A nanobody against a DUF4878 domain protein

A methionine ends the chain of this target, a DUF4878 domain-containing protein from an unclassified Anaerobiospirillum, and the starting nanobody gathered framework and loop side chains around it. All structures and outcomes here came from computation, not from laboratory measurement.

Target sequence: MMKFIRNTLTAAALALALTACGEPTQQVCATYIEGIYGNDPAKVMSTFNTNDAAPEKVREVHGKLKLILDEGQKEIAKRGGMDSYEIVDEKRAGNEALVTVKVKFKDGSVDEHQVPLVKVKGKWYVTNM

Starting nanobody: QVQLQQSGGGLVQAGGSLRLSCAASGRTDSIGHTGWFRQAPGKEREFVGGIWLVLDFPTYADSVRGRFTISRDDAKATVYLQMNSLKPEDTAVYYCATKLRNAIIGLFLGGRIWGQGTQVTVSS

Folding the sequences together gives this model.
Amino acid sequence: MMKFIRNTLTAAALALALTACGEPTQQVCATYIEGIYGNDPAKVMSTFNTNDAAPEKVREVHGKLKLILDEGQKEIAKRGGMDSYEIVDEKRAGNEALVTVKVKFKDGSVDEHQVPLVKVKGKWYVTNM
Amino acid sequence: QVQLQQSGGGLVQAGGSLRLSCAASGRTDSIGHTGWFRQAPGKEREFVGGIWLVLDFPTYADSVRGRFTISRDDAKATVYLQMNSLKPEDTAVYYCATKLRNAIIGLFLGGRIWGQGTQVTVSS
Repeated sequence: MMKFIRNTLTAAALALALTACGEPTQQVCATYIEGIYGNDPAKVMSTFNTNDAAPEKVREVHGKLKLILDEGQKEIAKRGGMDSYEIVDEKRAGNEALVTVKVKFKDGSVDEHQVPLVKVKGKWYVTNM
Repeated sequence: QVQLQQSGGGLVQAGGSLRLSCAASGRTDSIGHTGWFRQAPGKEREFVGGIWLVLDFPTYADSVRGRFTISRDDAKATVYLQMNSLKPEDTAVYYCATKLRNAIIGLFLGGRIWGQGTQVTVSS
């Protein structure tokens, strides 16, 4: 991997990005997780399939997503913030994928997330399921 | 604990319409997402569509886009799949599934909770 953006990512986050860089499903999942834990609604939104949504619906979803992410930062902060994350499994079936991510917090606790993806016209998106 | 009860399937002629229901019971205020999947005989299960309830944001598989619509009735803790312009290739067992909200941001925790399945048969 090329020398990287030194200012914004932990070494652990960089190492995980290097591990995921060849698989489109894992790249989308990494963007999703980094957007959530970095409180970046635009980054999270970029993983959704908004191709069929009217511009006003996209703005509404973005606004709701911002509120949800703001609320979630309180719980993240209680655990000291994200220390690192790791993609630990991926299952594919047809146009679906399920990526399992472990998130390690600075207080030593761990959450495990299952991130569902769907392939639409050759591109992977995080789904609601 | 959440349980899902499905209804609304059946036999319909091509070009017709059906509405499937996915009614939740139990701790329904903890539901974050509800989705629809289908499995035809001899085929893998496939995603049909889903809704992130807090965002009120539905998404659909390409095969059903423009023909199927997800709606909700929060008072009844029920999500619907309106299926229009049905084709014989839509014949399948349809399953609804849900995931619970996560306190951190509505991230999904654990696996899906599944309904019992509903047969939809579209005759030509």

Numbering is sequential along each chain, without an antibody scheme. The methionine, target Met129, met binder Phe37, Phe47, Lys99 and Arg112. The binder's CDR2 loop lay against target Phe48 and the helix carrying Val61 and Ile68, while CDR3 reached target Tyr32, Ile36 and Glu75. Each candidate was compared with the parent sequence, the best design so far, and its mutations were kept only where stated.

Variant G50S/I51Q/I104S was predicted to be a severely compromised binder. Binder Gly50 had made a backbone hydrogen bond to target Asn128, whereas serine leaned on Met129 instead. In CDR3, Ser104 gave up isoleucine's packing against target Glu75, Ile76 and Phe105, and Gln51 made no lasting contact. Either lost interaction could have mattered.

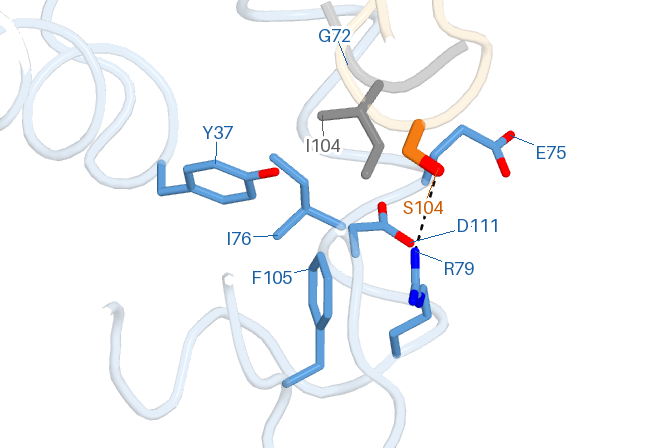
I104S near target Glu75, Ile76 and Phe105, with the old side chain gray, the new one orange and target residues blue. Each close-up shows one of several predicted models, with close polar atoms joined by dashes; the text follows the consensus of the predictions, so the two can differ.

At a first look, G35V/A103V seemed neutral for predicted binding. Val35 in CDR1 only brushed the target's tail, much as glycine had. Val103 in CDR3 rested on target Glu75, which alanine had grazed, but the added packing brought no evident benefit.

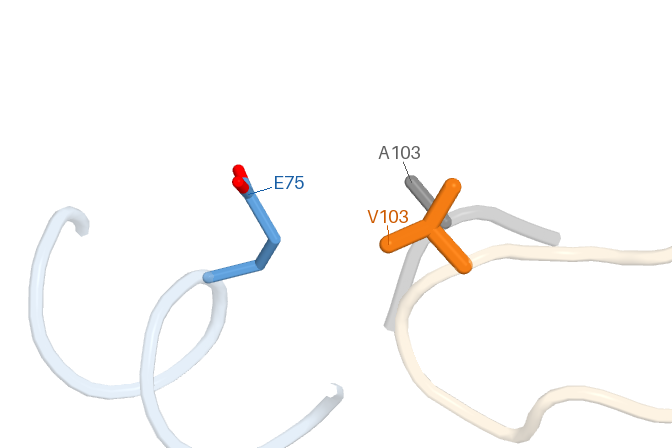
A103V beside target Glu75.

P58N/I104T likely left modelled complex formation about unchanged. Binder position 58 stayed clear of the target. Thr104 lost target Ile76 and Phe105 but packed against Gly72 and hydrogen-bonded to Glu75, so a polar contact may have compensated for the lost hydrophobic ones.

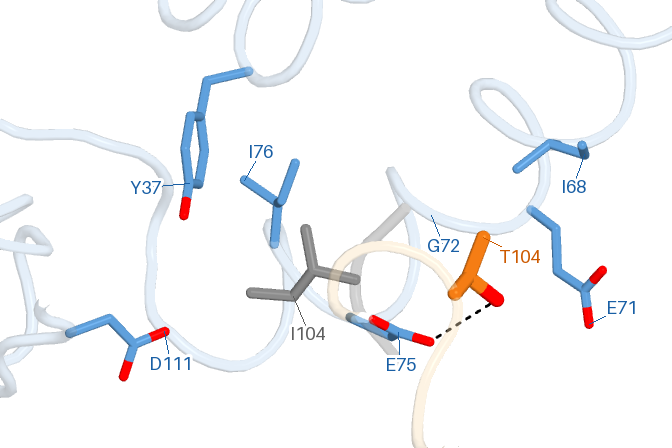
I104T among target Gly72, Glu75 and Ile76.

With G50S/I51L/F57L, the nanobody ranked below the parent sequence in predicted binding. Leu57 retained phenylalanine's partners, target Phe48, Thr50 and Val61, and Leu51 had no stable partner. Ser50 again lacked the bond to target Asn128, and binder Leu55 again left target Phe48, making serine a plausible shared cause.

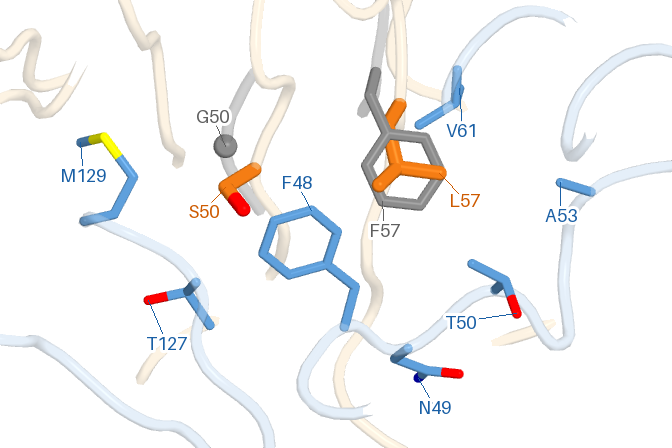
F57L and G50S with target Phe48, Thr50, Val61 and Met129.

Variant F57I/L107H behaved in the model as a much weaker binder. Ile57 kept target Thr50 and Val61 but lost Phe48. In CDR3, His107 traded leucine's packing on target Tyr32 and Ile36 for a backbone hydrogen bond to Asn128. Both mutations gave up hydrophobic contact, which may explain the drop.

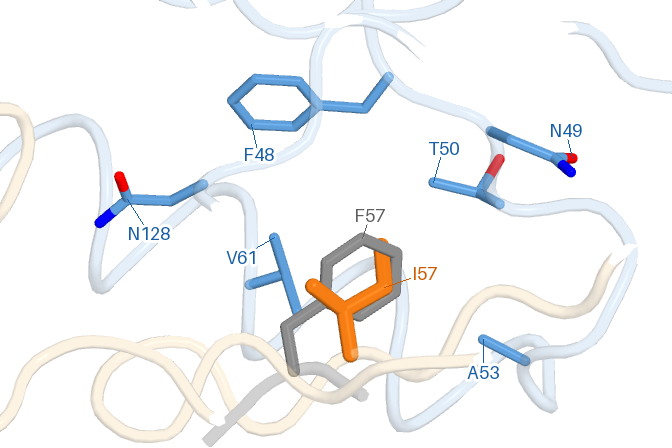
F57I near target Phe48, Thr50 and Val61.

G50H/F108L/G110N seemed to hurt predicted binding badly. His50 pressed on target Thr127, Asn128 and Met129 without glycine's backbone bond, suggesting little room for a side chain there. In CDR3, residue 108 moved from target Pro116 to Ile36, Tyr37 and His113, while Asn110 remained peripheral.

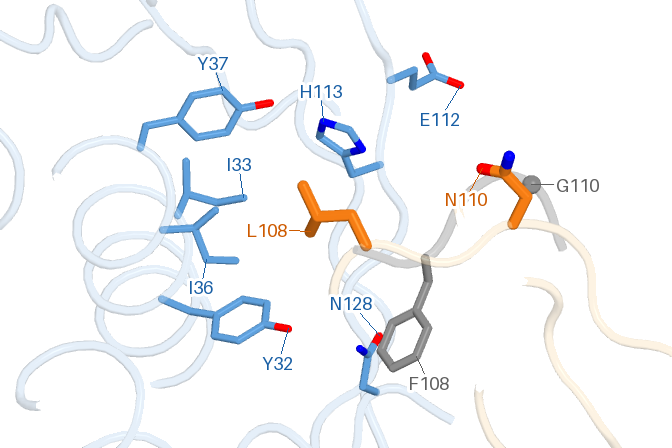
F108L and G110N near target Ile36, Tyr37, Glu112 and His113.

G35I/F57V/P58Y was predicted to disfavor complex formation strongly. Val57 kept only target Val61 among its packing partners, though its backbone bonded to Asn128. Ile35 and Tyr58 merely skimmed the target's tail. Binder Phe37 also lost target Met129, and binder Phe47 lost target Glu96, so the disturbance reached the framework.

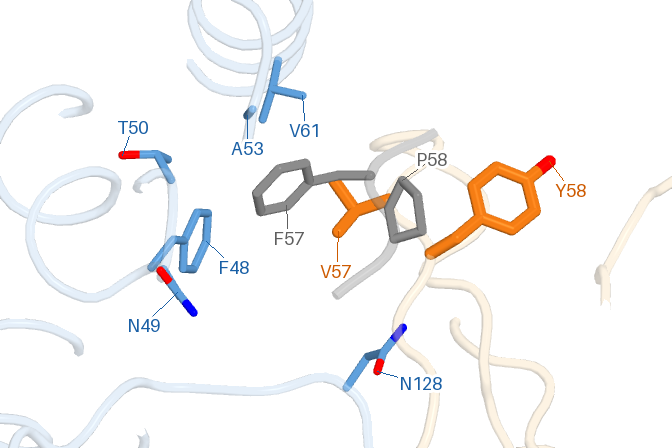
F57V and P58Y near target Phe48, Val61 and Asn128.

With L55V/F57S/L109I, predicted binding fell far below that of the parent sequence. No reliable pose emerged, so the new contacts were unknown. Binder Leu55 had nestled among target Phe48, Val61, Lys64, Leu65 and Ile68, while Leu109 had no regular partner. Shrinking residues 55 and 57 together probably underfilled this largely hydrophobic patch.

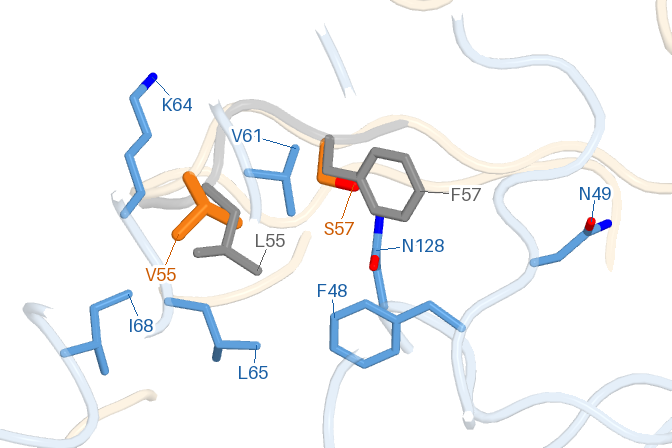
L55V and F57S laid onto the parent sequence's pose, near target Phe48, Val61, Leu65 and Ile68.

Variant P58N/L107F/R112T came out as a poorer predicted binder. Phe107 sat on target Leu65 and Ile68 instead of Tyr32 and Ile36, and Thr112 only grazed target Met129, where arginine had packed. P58N had been tolerated earlier, so the CDR3 mutations were the likelier causes.

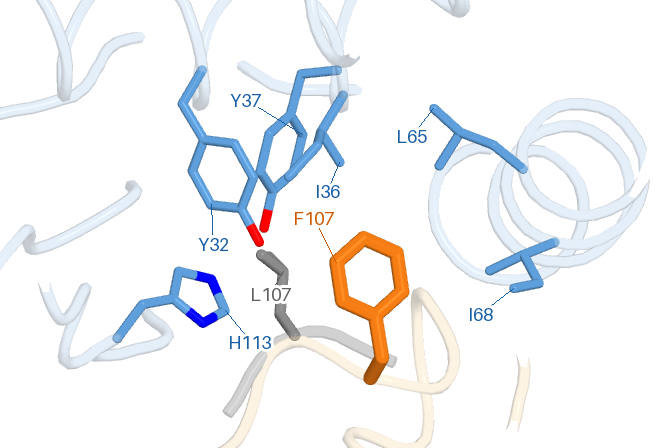
L107F among target Tyr32, Ile36, Leu65 and Ile68.

L55Y/F57M appeared very harmful to predicted binding, and the model could not place the nanobody with confidence. Tyrosine may have been too bulky for leucine's niche by target Phe48, and flexible methionine a poor substitute for a flat ring, but the two effects could not be separated.

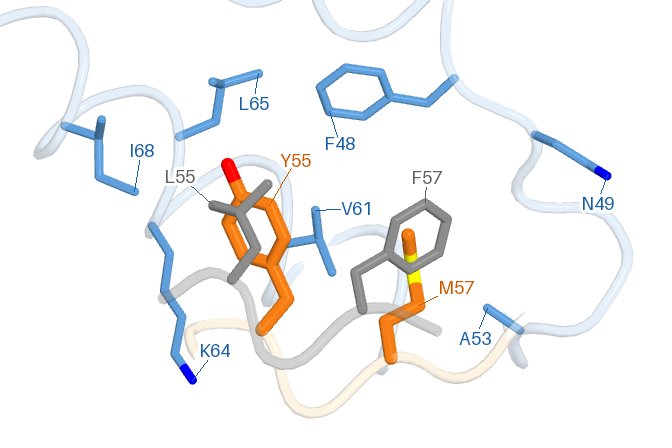
L55Y and F57M with target Phe48, Val61 and Leu65.

V54A/F108P/G110R was predicted to favor complex formation strongly, and it became the parent sequence. Ala54 only brushed target Ile68, where valine had packed. Pro108 gave up target Pro116, and Arg110 found no steady partner, although binder His33 gained packing on target Met129. These contacts did not explain the gain. Proline may have stiffened CDR3 usefully, but no mutation was tested alone.

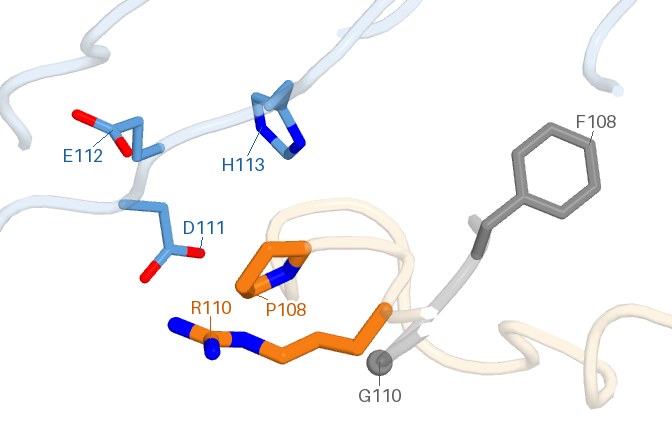
F108P and G110R near target Asp111, Glu112 and His113, with the old binder laid onto the new pose.

With H33T/R112F, the nanobody ranked below its new parent sequence in predicted binding. Thr33 in CDR1 touched target Asn128 and Met129 as histidine had. Binder Arg112 had by now been hydrogen-bonding to the backbone of target Met129, and phenylalanine could only pack there, which may have been the cost.

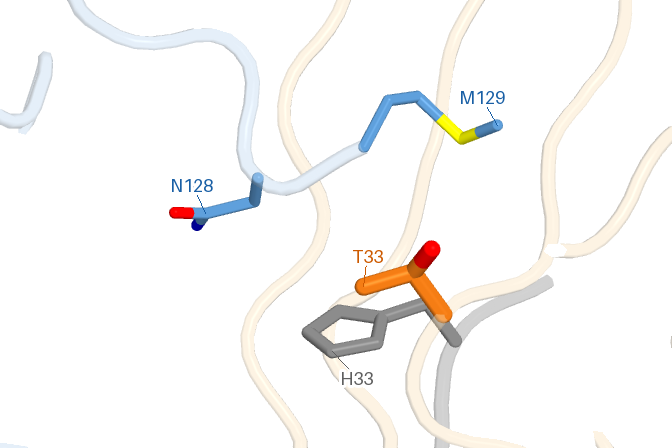
H33T beside target Asn128 and Met129.

Variant A54V/G106L was modelled as a weaker binder. Val54 recovered its packing on target Ile68. In CDR3, where Gly106 had held no stable contact, leucine packed on target Leu65 and Ile68 and made backbone bonds to Tyr32 and Asn128. The added contacts did not account for the decline, though the loop may have needed glycine's flexibility.

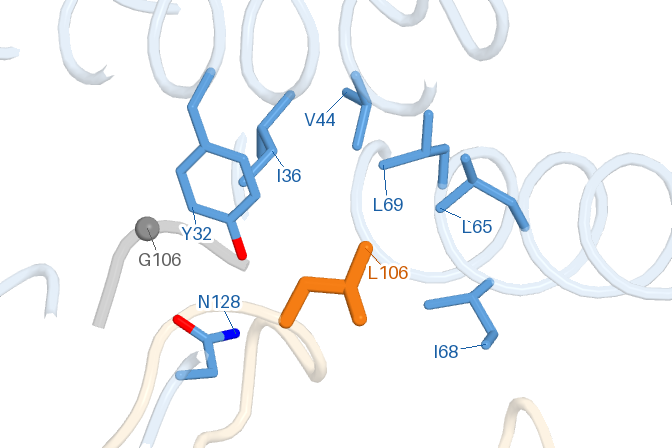
G106L near target Tyr32, Leu65, Ile68 and Asn128, with the old binder laid onto the new pose.

F57Y/T59F/P108T seemed to damage predicted binding severely. Tyr57 hydrogen-bonded to the backbone of target Asn49 and kept Val61, but left Phe48 and Thr50. Phe59 added packing on target Asn49, Thr127 and Met129, and Thr108 bonded to target His113. These gains apparently could not offset the displaced ring, the added bulk or the missing proline.

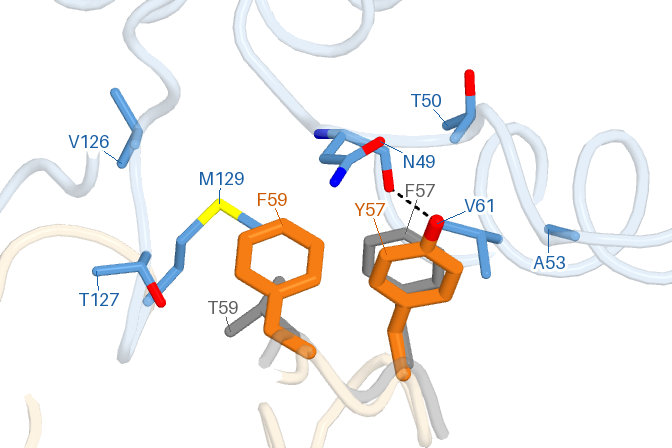
F57Y and T59F near target Asn49, Val61, Thr127 and Met129.

F57N/P108D was predicted to disfavor complex formation sharply, and gave no dependable pose. Small, polar asparagine presumably suited target Phe48 and Val61 poorly. Aspartate also removed proline's constraint and put a negative charge into a loop lying near acidic target residues.

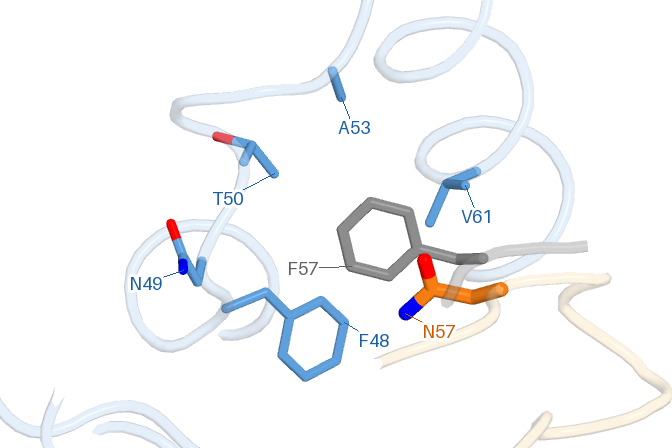
F57N with target Phe48, Thr50 and Val61.

With T34V/I104R, the nanobody slipped below the parent sequence in predicted binding. Residue 34 in CDR1 only grazed target Met129, before and after. Arg104 packed on target Glu75 as isoleucine had, but formed no salt bridge and came close to target Arg79, so charge repulsion was a reasonable explanation.

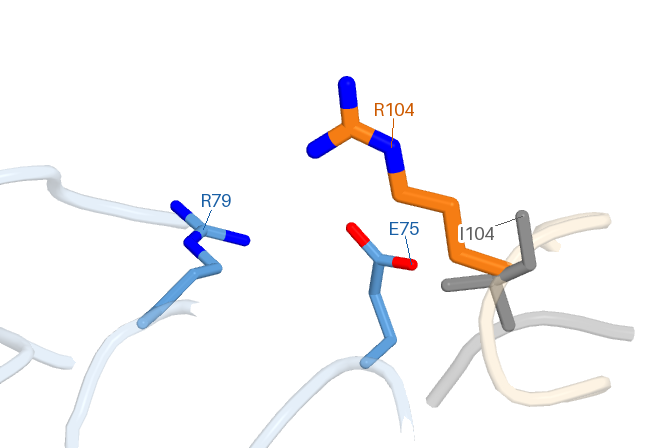
I104R near target Glu75 and Arg79.

Variant N102G/A103R was predicted to be an improved binder and became the parent sequence. Binder residue 102 stayed off the target. Ala103 had only brushed target Gly72, whereas arginine packed on Glu75 and formed a salt bridge with it. Binder His33 also gained a hydrogen bond to target Asn128. The charge pair was the likeliest contributor, though glycine may have helped the loop adjust.

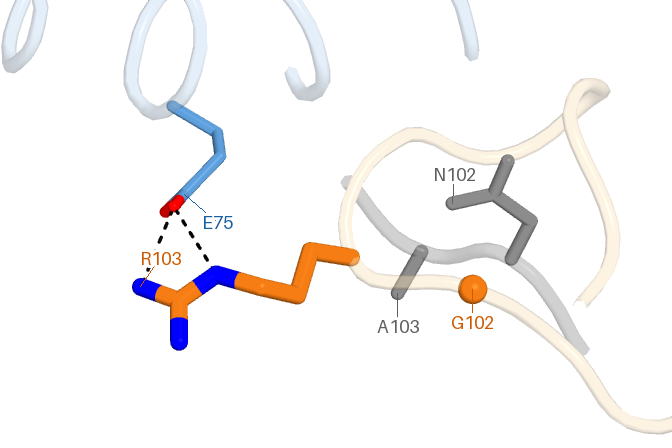
A103R and N102G near target Glu75, with the old binder laid onto the new pose.

W52I/G111D/R112F appeared to weaken predicted binding greatly, and the pose shifted. Ile52 in CDR2 kept tryptophan's partner, target Phe48, and also met Thr127, Asn128 and Met129. Asp111 stayed peripheral, while Phe112 lacked arginine's bond to target Met129. Binder Phe37 and Phe47 lost that methionine too, and binder His33 lost its bond to target Asn128, suggesting a looser hold on the tail.

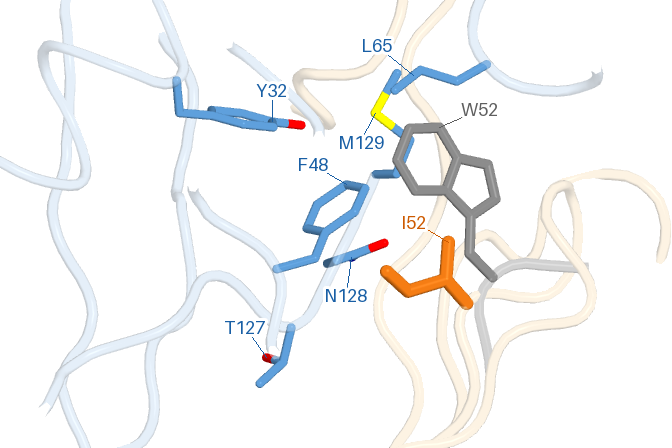
W52I near target Phe48, Thr127, Asn128 and Met129.

The best design overall carried V54A/N102G/A103R/F108P/G110R. Its predicted binding was far better than that of the starting nanobody, and its interface was modelled with confidence.

Final nanobody: QVQLQQSGGGLVQAGGSLRLSCAASGRTDSIGHTGWFRQAPGKEREFVGGIWLALDFPTYADSVRGRFTISRDDAKATVYLQMNSLKPEDTAVYYCATKLRGRIIGLPLRGRIWGQGTQVTVSS

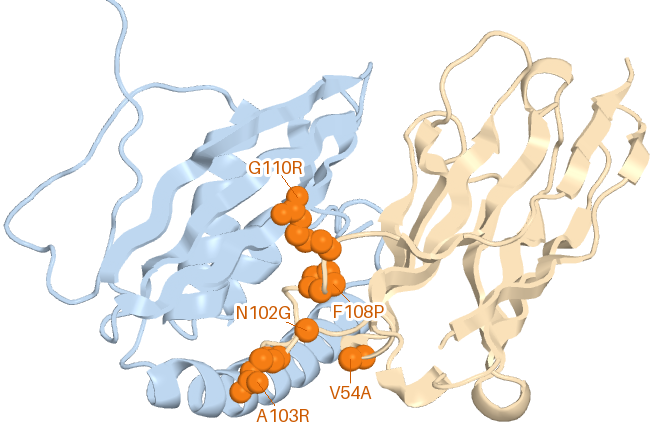
The final complex, with the target pale blue, the binder pale orange and side chains that differ from the start as orange spheres.

The predictions favored a binder that covered target Phe48 and the neighboring helix with Trp52, Leu55 and Phe57. Every candidate replacing one of these fared worse, although always alongside other mutations. They also favored holding target Asn128 and Met129 with binder His33, Phe37, Phe47, Lys99 and a hydrogen-bonding Arg112, while leaving position 50 a glycine.

In CDR3, the predictions favored a positive residue at 103 to pair with target Glu75, isoleucine or threonine at 104, and leucine at 107 against target Ile36. Ala54, Pro108 and Arg110 were favored as a set, and Arg110 formed a salt bridge with target Glu112 in the final model. The changes to avoid were a positive charge at 104 near target Arg79, smaller or polar substitutes on the Phe48 patch, and extra bulk at 50 or 106, where added packing came with poorer predicted binding.